The target is a tetratricopeptide repeat protein from Nostoc sp.

Target sequence: MNSAKTIKLLIKQVKYAENIRNYQEAEVLWLSIIKLKPDDVVAYVRLAKLLSDQNKTEAALALYQQALKIEPSVQIYTDLGIWLLGIRKPEEAIAAFQEALRLNPGHQNAAQAFNKLQHNSHDR

Starting binder: MTLREQARSALAIIREFLAEGADDASPEARAEYDRASRIAIIAFLEMGERRRRGEPDEDEEDDQ

Here is the predicted structure of the unmutated complex.
Amino acid sequence: MNSAKTIKLLIKQVKYAENIRNYQEAEVLWLSIIKLKPDDVVAYVRLAKLLSDQNKTEAALALYQQALKIEPSVQIYTDLGIWLLGIRKPEEAIAAFQEALRLNPGHQNAAQAFNKLQHNSHDR
Amino acid sequence: MTLREQARSALAIIREFLAEGADDASPEARAEYDRASRIAIIAFLEMGERRRRGEPDEDEEDDQ
Repeated sequence: MNSAKTIKLLIKQVKYAENIRNYQEAEVLWLSIIKLKPDDVVAYVRLAKLLSDQNKTEAALALYQQALKIEPSVQIYTDLGIWLLGIRKPEEAIAAFQEALRLNPGHQNAAQAFNKLQHNSHDR
Repeated sequence: MTLREQARSALAIIREFLAEGADDASPEARAEYDRASRIAIIAFLEMGERRRRGEPDEDEEDDQ
């Protein structure tokens, strides 16, 4: 019964793999962490970002959505919205920023993105 | 620097912030993250607007 020690070791290993830019090993390590701790929101987001760098958009989106299902977060919704803009899905980005604003109506970056996407041509 | 390069630089900062655990971030790290998020948003919105107007994307010049 050393799952906590195993997870701690995996965390050290994945930080090292990312520091030396061995993203293939980082992917394997994040998957191992998820197997041992299926509610680790950071692991899902980190893996989503690694898969997005490999153009595995559908898998990355599913991992973002799993993270948000576990722990809705203004930061994760905002990061998701930014990523969706980058992959040319502005209607989905609007939805993500809207969810960020539902959680925190005063969030400046989400509000600016949402307003520009909704009223881009005439509200200036 | 191109809009794509600006966005990539900003995304690297955003990525590192999440790796450090957002809940315990210093005020300085959070400010850097917020600035990077604004830069990425502005860059991607401008790239999208140029595409809607039919203008060449700066990124297309890098494919040569």

All structures here are predicted, and each verdict on binding is computed from them rather than measured.

## Step 1: A19D

Does A19D, in the binder's first helix, leave it binding the target better or worse than the starting design?

Prediction: Better. Ala19 only rests against the target's Arg46. Aspartate keeps that contact and adds a salt bridge, which probably accounts for the gain, even though the binder's Arg52 now sits near the target's like-charged Arg124. A19D enters the working design.

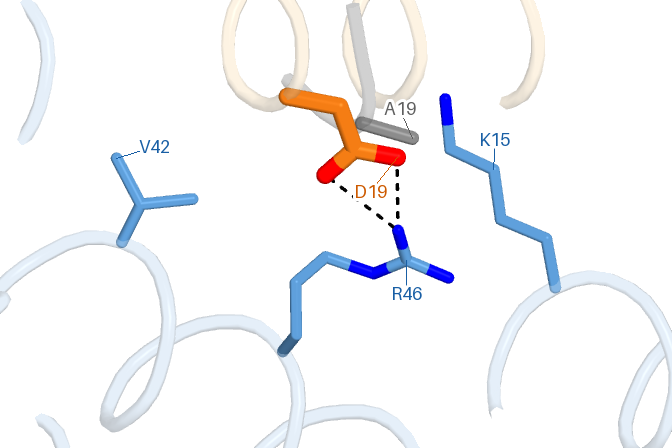
A19D near the target's Lys15, Val42 and Arg46, with the old side chain gray, the new one orange and target residues blue. The close-ups each come from a single predicted structure, whose polar contacts are dashed; the text counts only contacts that most of the models share.

## Step 2: L45Y

Could L45Y, in the second helix, weaken the interaction with the target?

Prediction: Yes, it likely weakens it greatly. Leu45 nestles against the target's Leu85, Lys116 and Leu117. With tyrosine, no reliable bound arrangement emerges, perhaps because a long ring with a polar tip fits this largely greasy spot poorly. Leucine stays.

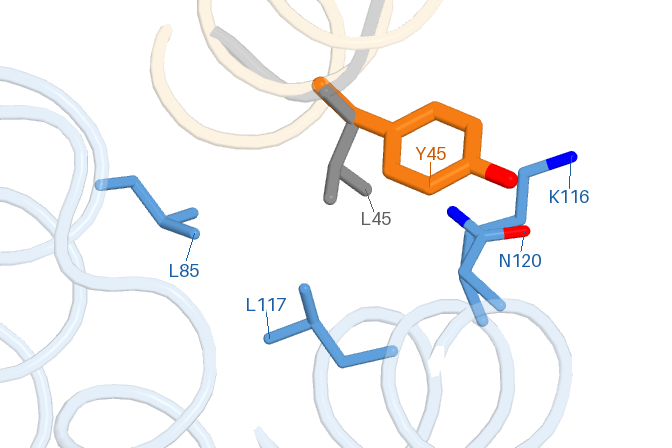
L45Y laid onto the earlier design's pose, with the target's Leu85, Lys116, Leu117 and Asn120.

## Step 3: I41M

Does I41M, in the second helix, leave the target bound more firmly than the working design does?

Prediction: No, far less firmly. Ile41 sits among the target's Ile82, Phe97, Asn109 and Ala113, whereas the methionine variant cannot be placed with confidence. Both side chains are hydrophobic, so the site seems to depend on isoleucine's compact, branched shape. The change is dropped.

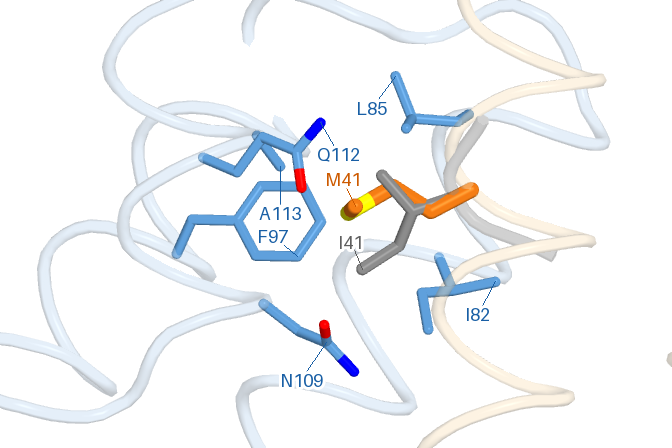
I41M among the target's Ile82, Leu85, Phe97, Asn109, Gln112 and Ala113.

## Step 4: F44Q

Can the F44Q variant, changed in the second helix, out-bind the working design?

Prediction: No, it falls far short. Phe44 lies across the target's Ile82, Leu85 and Gly86, where glycine's lack of a side chain can make room for a flat ring. Polar glutamine is presumably a poor cover for this patch, and the modelled complex becomes uncertain. Phenylalanine stays.

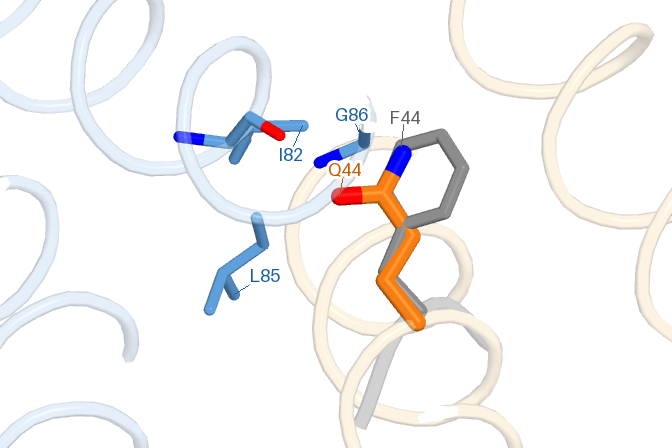
F44Q beside the target's Ile82, Leu85 and Gly86.

## Step 5: E49V

With E49V in its second helix, does the binder hold the target better or worse than the working design?

Prediction: Much worse. Glu49 only grazes the target's Asn120, yet the valine variant has no dependable placement on the target. So faint a contact does not explain the loss, although valine's weaker preference for helices may play a part. Glutamate stays.

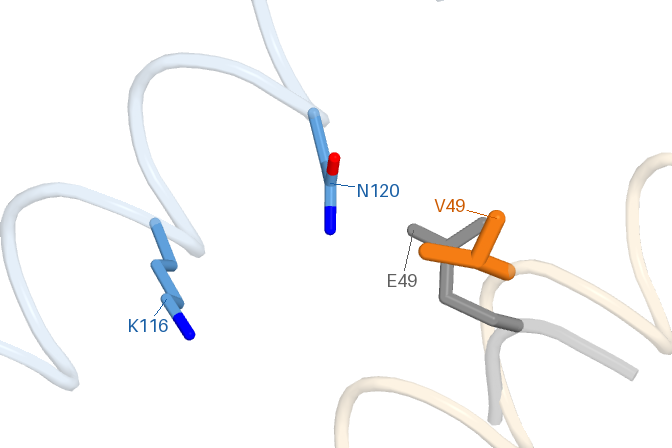
E49V near the target's Lys116 and Asn120.

## Step 6: R15D

Could R15D, in the first helix, weaken the interaction?

Prediction: Unlikely; it should strengthen it greatly. The binder's Arg15 presses against the target's Arg46, positive beside positive. Aspartate still touches Arg46 but forms salt bridges with it and with the target's Lys49. Turning repulsion into attraction appears to outweigh the new closeness to the target's negative Asp79. R15D joins A19D in the working design.

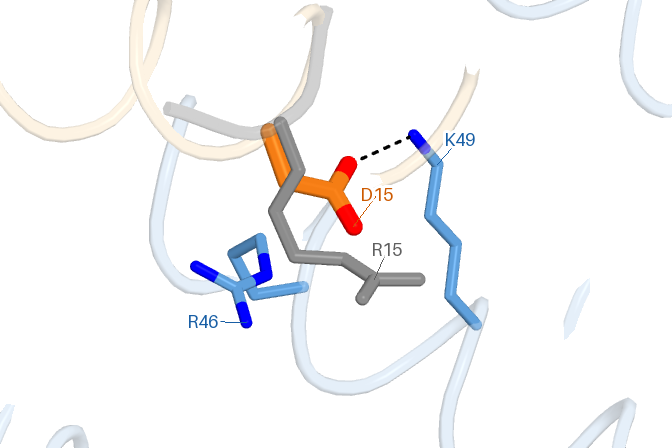
R15D facing the target's Arg46 and Lys49.

## Step 7: E20N

I'm curious: does E20N, in the first helix, hold the target more firmly?

Prediction: No, about as firmly. Glu20 just brushes the target's Lys15, and the shorter, neutral asparagine makes no lasting contact. An acid at this fringe position seems to contribute little. The working design is unchanged.

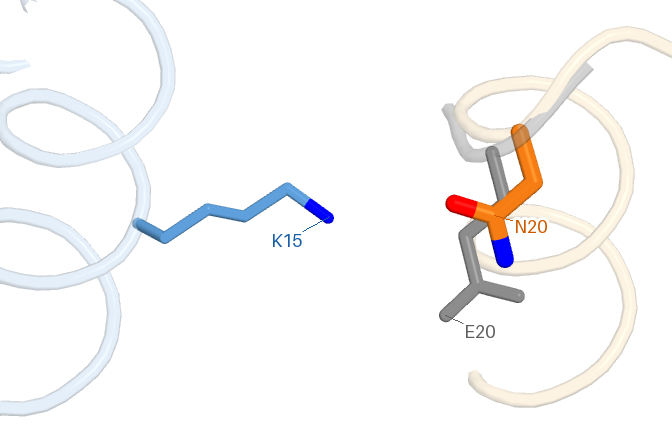
E20N near the target's Lys15.

## Step 8: L11N

Can the L11N variant, changed in the first helix, out-bind the working design?

Prediction: No, it falls short. Leucine and asparagine both make only glancing contact with the target's Ile82, so the contacts leave the loss unexplained. Leucine may help steady the binder's own fold, as it favors helices far more than asparagine does. Leu11 stays.

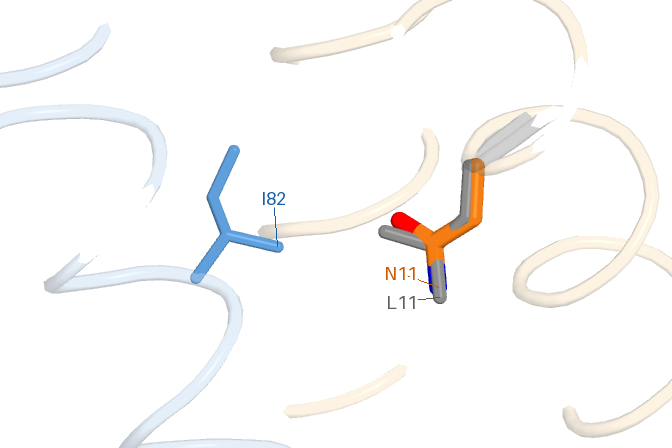
L11N near the target's Ile82.

## Step 9: E60R

Does E60R, in the third helix, leave the binder gripping the target better or worse than the working design?

Prediction: Neither; binding looks about equal. Glu60 forms a salt bridge with Arg88, in a loop of the target, while arginine finds no steady partner. The bridge is apparently dispensable, as exposed ion pairs often are. The change is not kept.

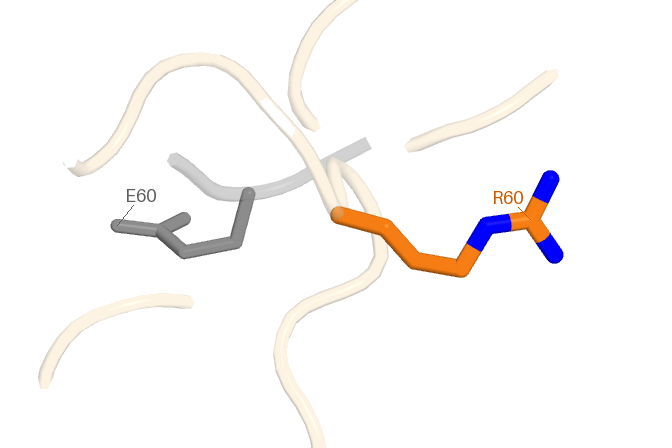
E60R, with the old binder laid onto the new pose and no target residue close enough to draw.

## Step 10: E16D

Could E16D, in the first helix, weaken the interaction?

Prediction: Unlikely; it should stay similar. Glu16 makes a salt bridge with the target's Lys15, which the shorter aspartate gives up. The binder's Asp19 pairs with that lysine instead, plausibly making up the difference. The working design keeps Glu16.

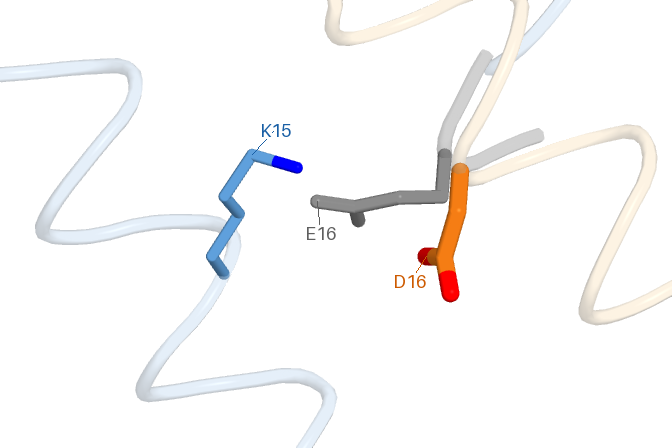
E16D near the target's Lys15.

## Step 11: D62W

Would D62W, in the third helix, leave the target bound more firmly?

Prediction: No, about as firmly. Neither aspartate nor tryptophan stays in touch with the target from here, so the large ring seems to have no surface to cover. The change is set aside.

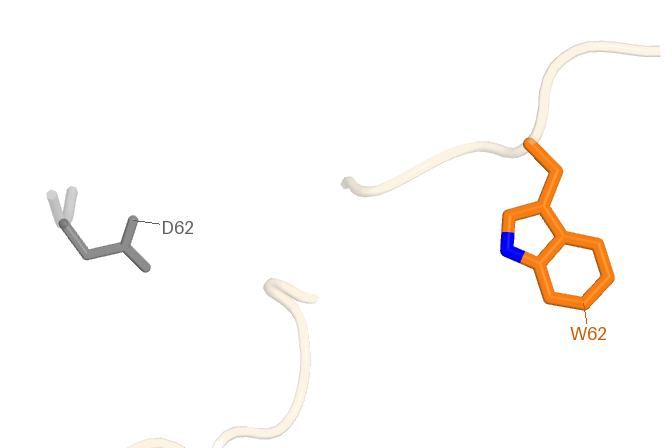
D62W, with the old binder laid onto the new pose and no target residue within drawing range.

## Step 12: S37L

Can the S37L variant, changed in the second helix, out-bind the working design?

Prediction: Yes, it can. Little Ser37 scarcely reaches the target's Ile82 and Asn109, whereas leucine settles against Thr78 and Asn109, probably filling spare room. The first helix gains contacts too: Leu18 meets the target's Gln75 and Asp79, and Asp19 forms a salt bridge with the target's Lys15. S37L is carried forward with A19D and R15D.

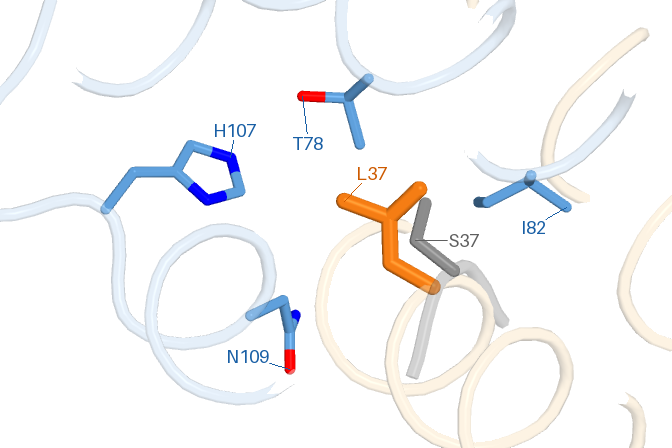
S37L among the target's Thr78, Ile82, His107 and Asn109.

## Step 13: L37E

With L37E at the same position, does the binder engage the target better or worse than the working design?

Prediction: Neither; binding looks about equal. Like leucine, glutamate lies against the target's Thr78 and Asn109, and it adds hydrogen bonds to His107 and Asn109. The binder's Leu18 also picks up the target's Val42. The tie suggests that reaching further than serine matters more here than being hydrophobic. Leu37 stays.

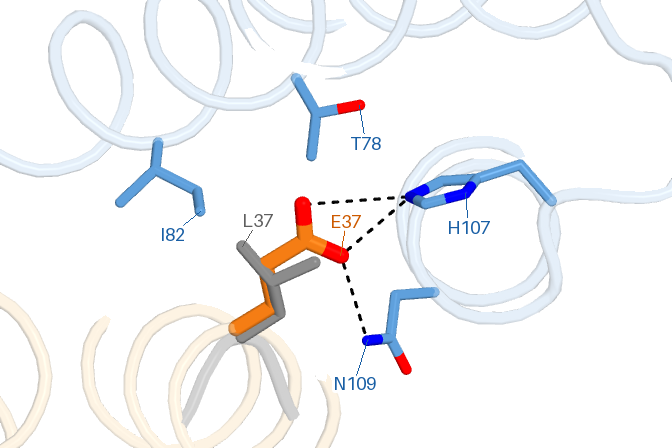
L37E among the target's Thr78, Ile82, His107 and Asn109.

## Step 14: A22T

Could A22T, in the loop after the first helix, weaken the interaction?

Prediction: Unlikely; it should stay similar. Ala22 rests on the target's Gln75, which threonine only skims. Meanwhile the binder's Arg4 loses its closeness to the target's like-charged Arg88. These shifts may be minor or may cancel, and alanine is retained.

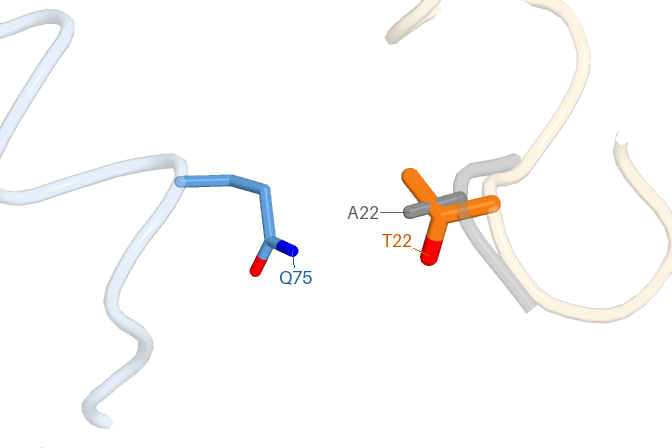
A22T beside the target's Gln75.

## Step 15: I41F

I wonder, does I41F, in the second helix, hold the target more firmly?

Prediction: No, far less firmly. Isoleucine's fit among the target's Ile82, Phe97, Asn109 and Ala113 gives way to a complex that cannot be modelled reliably. As with methionine, being hydrophobic is not enough, and the rigid ring may simply be too bulky. Ile41 stays.

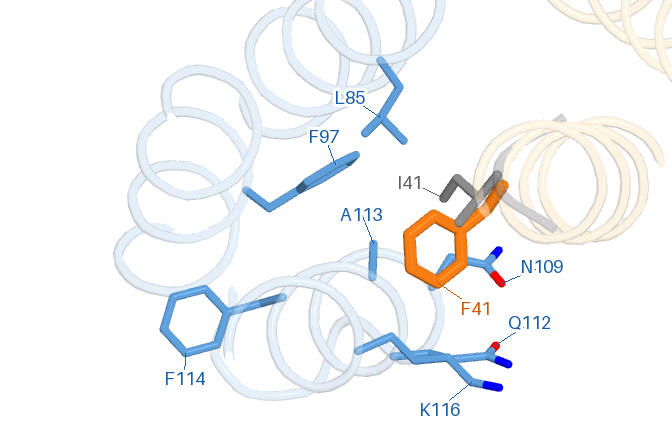
I41F laid onto the earlier design's pose, with target residues including Leu85, Phe97, Asn109 and Ala113.

## Step 16: D19Y

Can the D19Y variant, changed in the first helix, out-bind the working design?

Prediction: No, it falls short. Asp19 touches the target's Lys15 and Arg46 and forms salt bridges with both. Tyrosine still touches them and reaches the target's Trp30, but loses the bridges. The binder's Leu18 and Ala22 also slip off the target's Asp79 and Gln75, respectively, while its Arg4 leaves the target's Arg88. With alanine and tyrosine both trailing aspartate, charge seems to count for more than bulk. Asp19 stays.

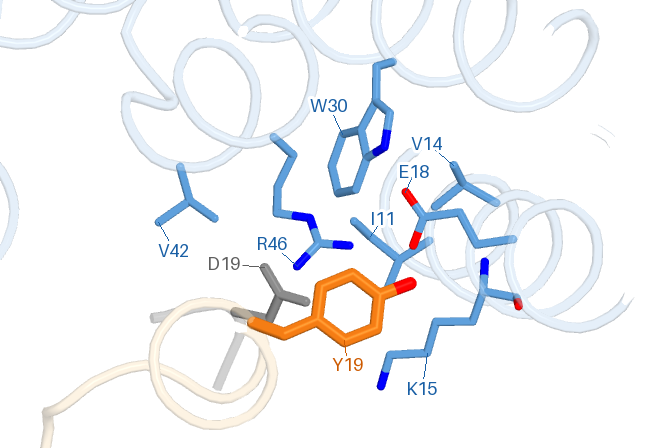
D19Y with target residues including Lys15, Trp30, Val42 and Arg46.

## Step 17: L18I

Does L18I, in the first helix, leave the binder holding the target better or worse than the working design?

Prediction: Worse. Leu18 leans on the target's Gln75 and Asp79. Isoleucine keeps Asp79 but trades Gln75 for Val42. The two side chains are the same size, so branching nearer the backbone probably gives a poorer fit. Leucine stays.

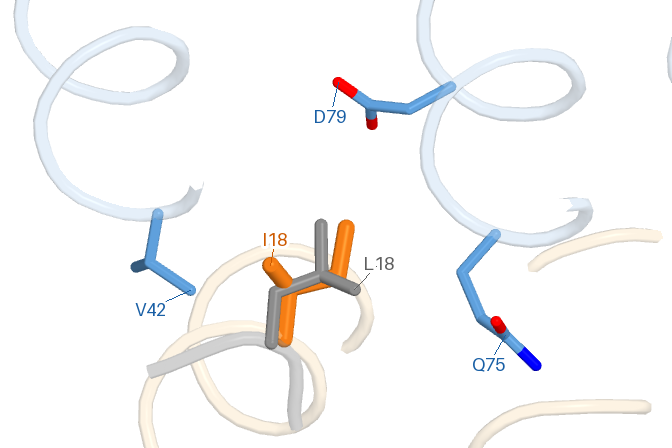
L18I among the target's Val42, Gln75 and Asp79.

## Step 18: D34E

Could D34E, in the second helix, weaken the interaction?

Prediction: Unlikely; it should stay similar. Asp34 has a backbone hydrogen bond with the target's Asn109. Glutamate preserves it and adds further hydrogen bonding to that residue, while the binder's Arg52 loses touch with the target's Asn120. The trade brings no clear gain, so Asp34 stays.

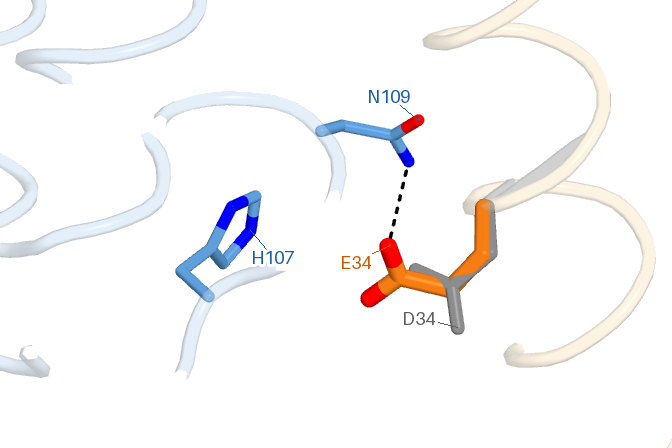
D34E near the target's His107 and Asn109.

## The final design

The best design overall carries R15D, A19D and S37L. It is predicted to bind far better than the starting design, and its interface is modelled with confidence.

Final sequence: MTLREQARSALAIIDEFLDEGADDASPEARAEYDRALRIAIIAFLEMGERRRRGEPDEDEEDDQ

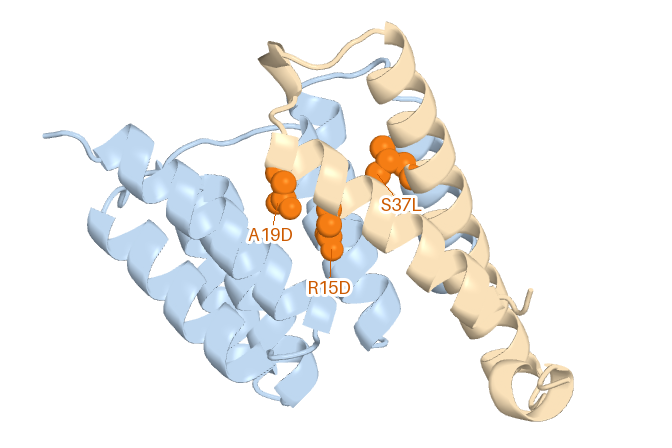
The whole final complex, with the target pale blue, the binder pale orange and the side chains that differ from the start as orange spheres.

## What this target wants

The predictions favor a closely fitted hydrophobic core on the binder's second helix: branched Ile41 against the target's Ile82, Phe97, Asn109 and Ala113, aromatic Phe44 over Ile82, Leu85 and Gly86, and Leu45 against Leu85, Lys116 and Leu117. Nearby, binder position 37 does better with more reach than serine offers, and either leucine or glutamate serves.

On the first helix, they favor aspartates at positions 15 and 19, facing the target's positive Lys15, Arg46 and Lys49, with Leu18 against the target's Gln75 and Asp79. Binder positions 16, 20, 22, 34, 60 and 62 tolerate the changes tried, with no predicted gain.

They argue against reshaping the core, putting a positive charge at binder position 15 or giving up the acid at 19. Light contact is also no promise that a position is free to change: the binder's Leu11 and Glu49 hardly meet the target, yet asparagine and valine, respectively, weaken predicted binding there.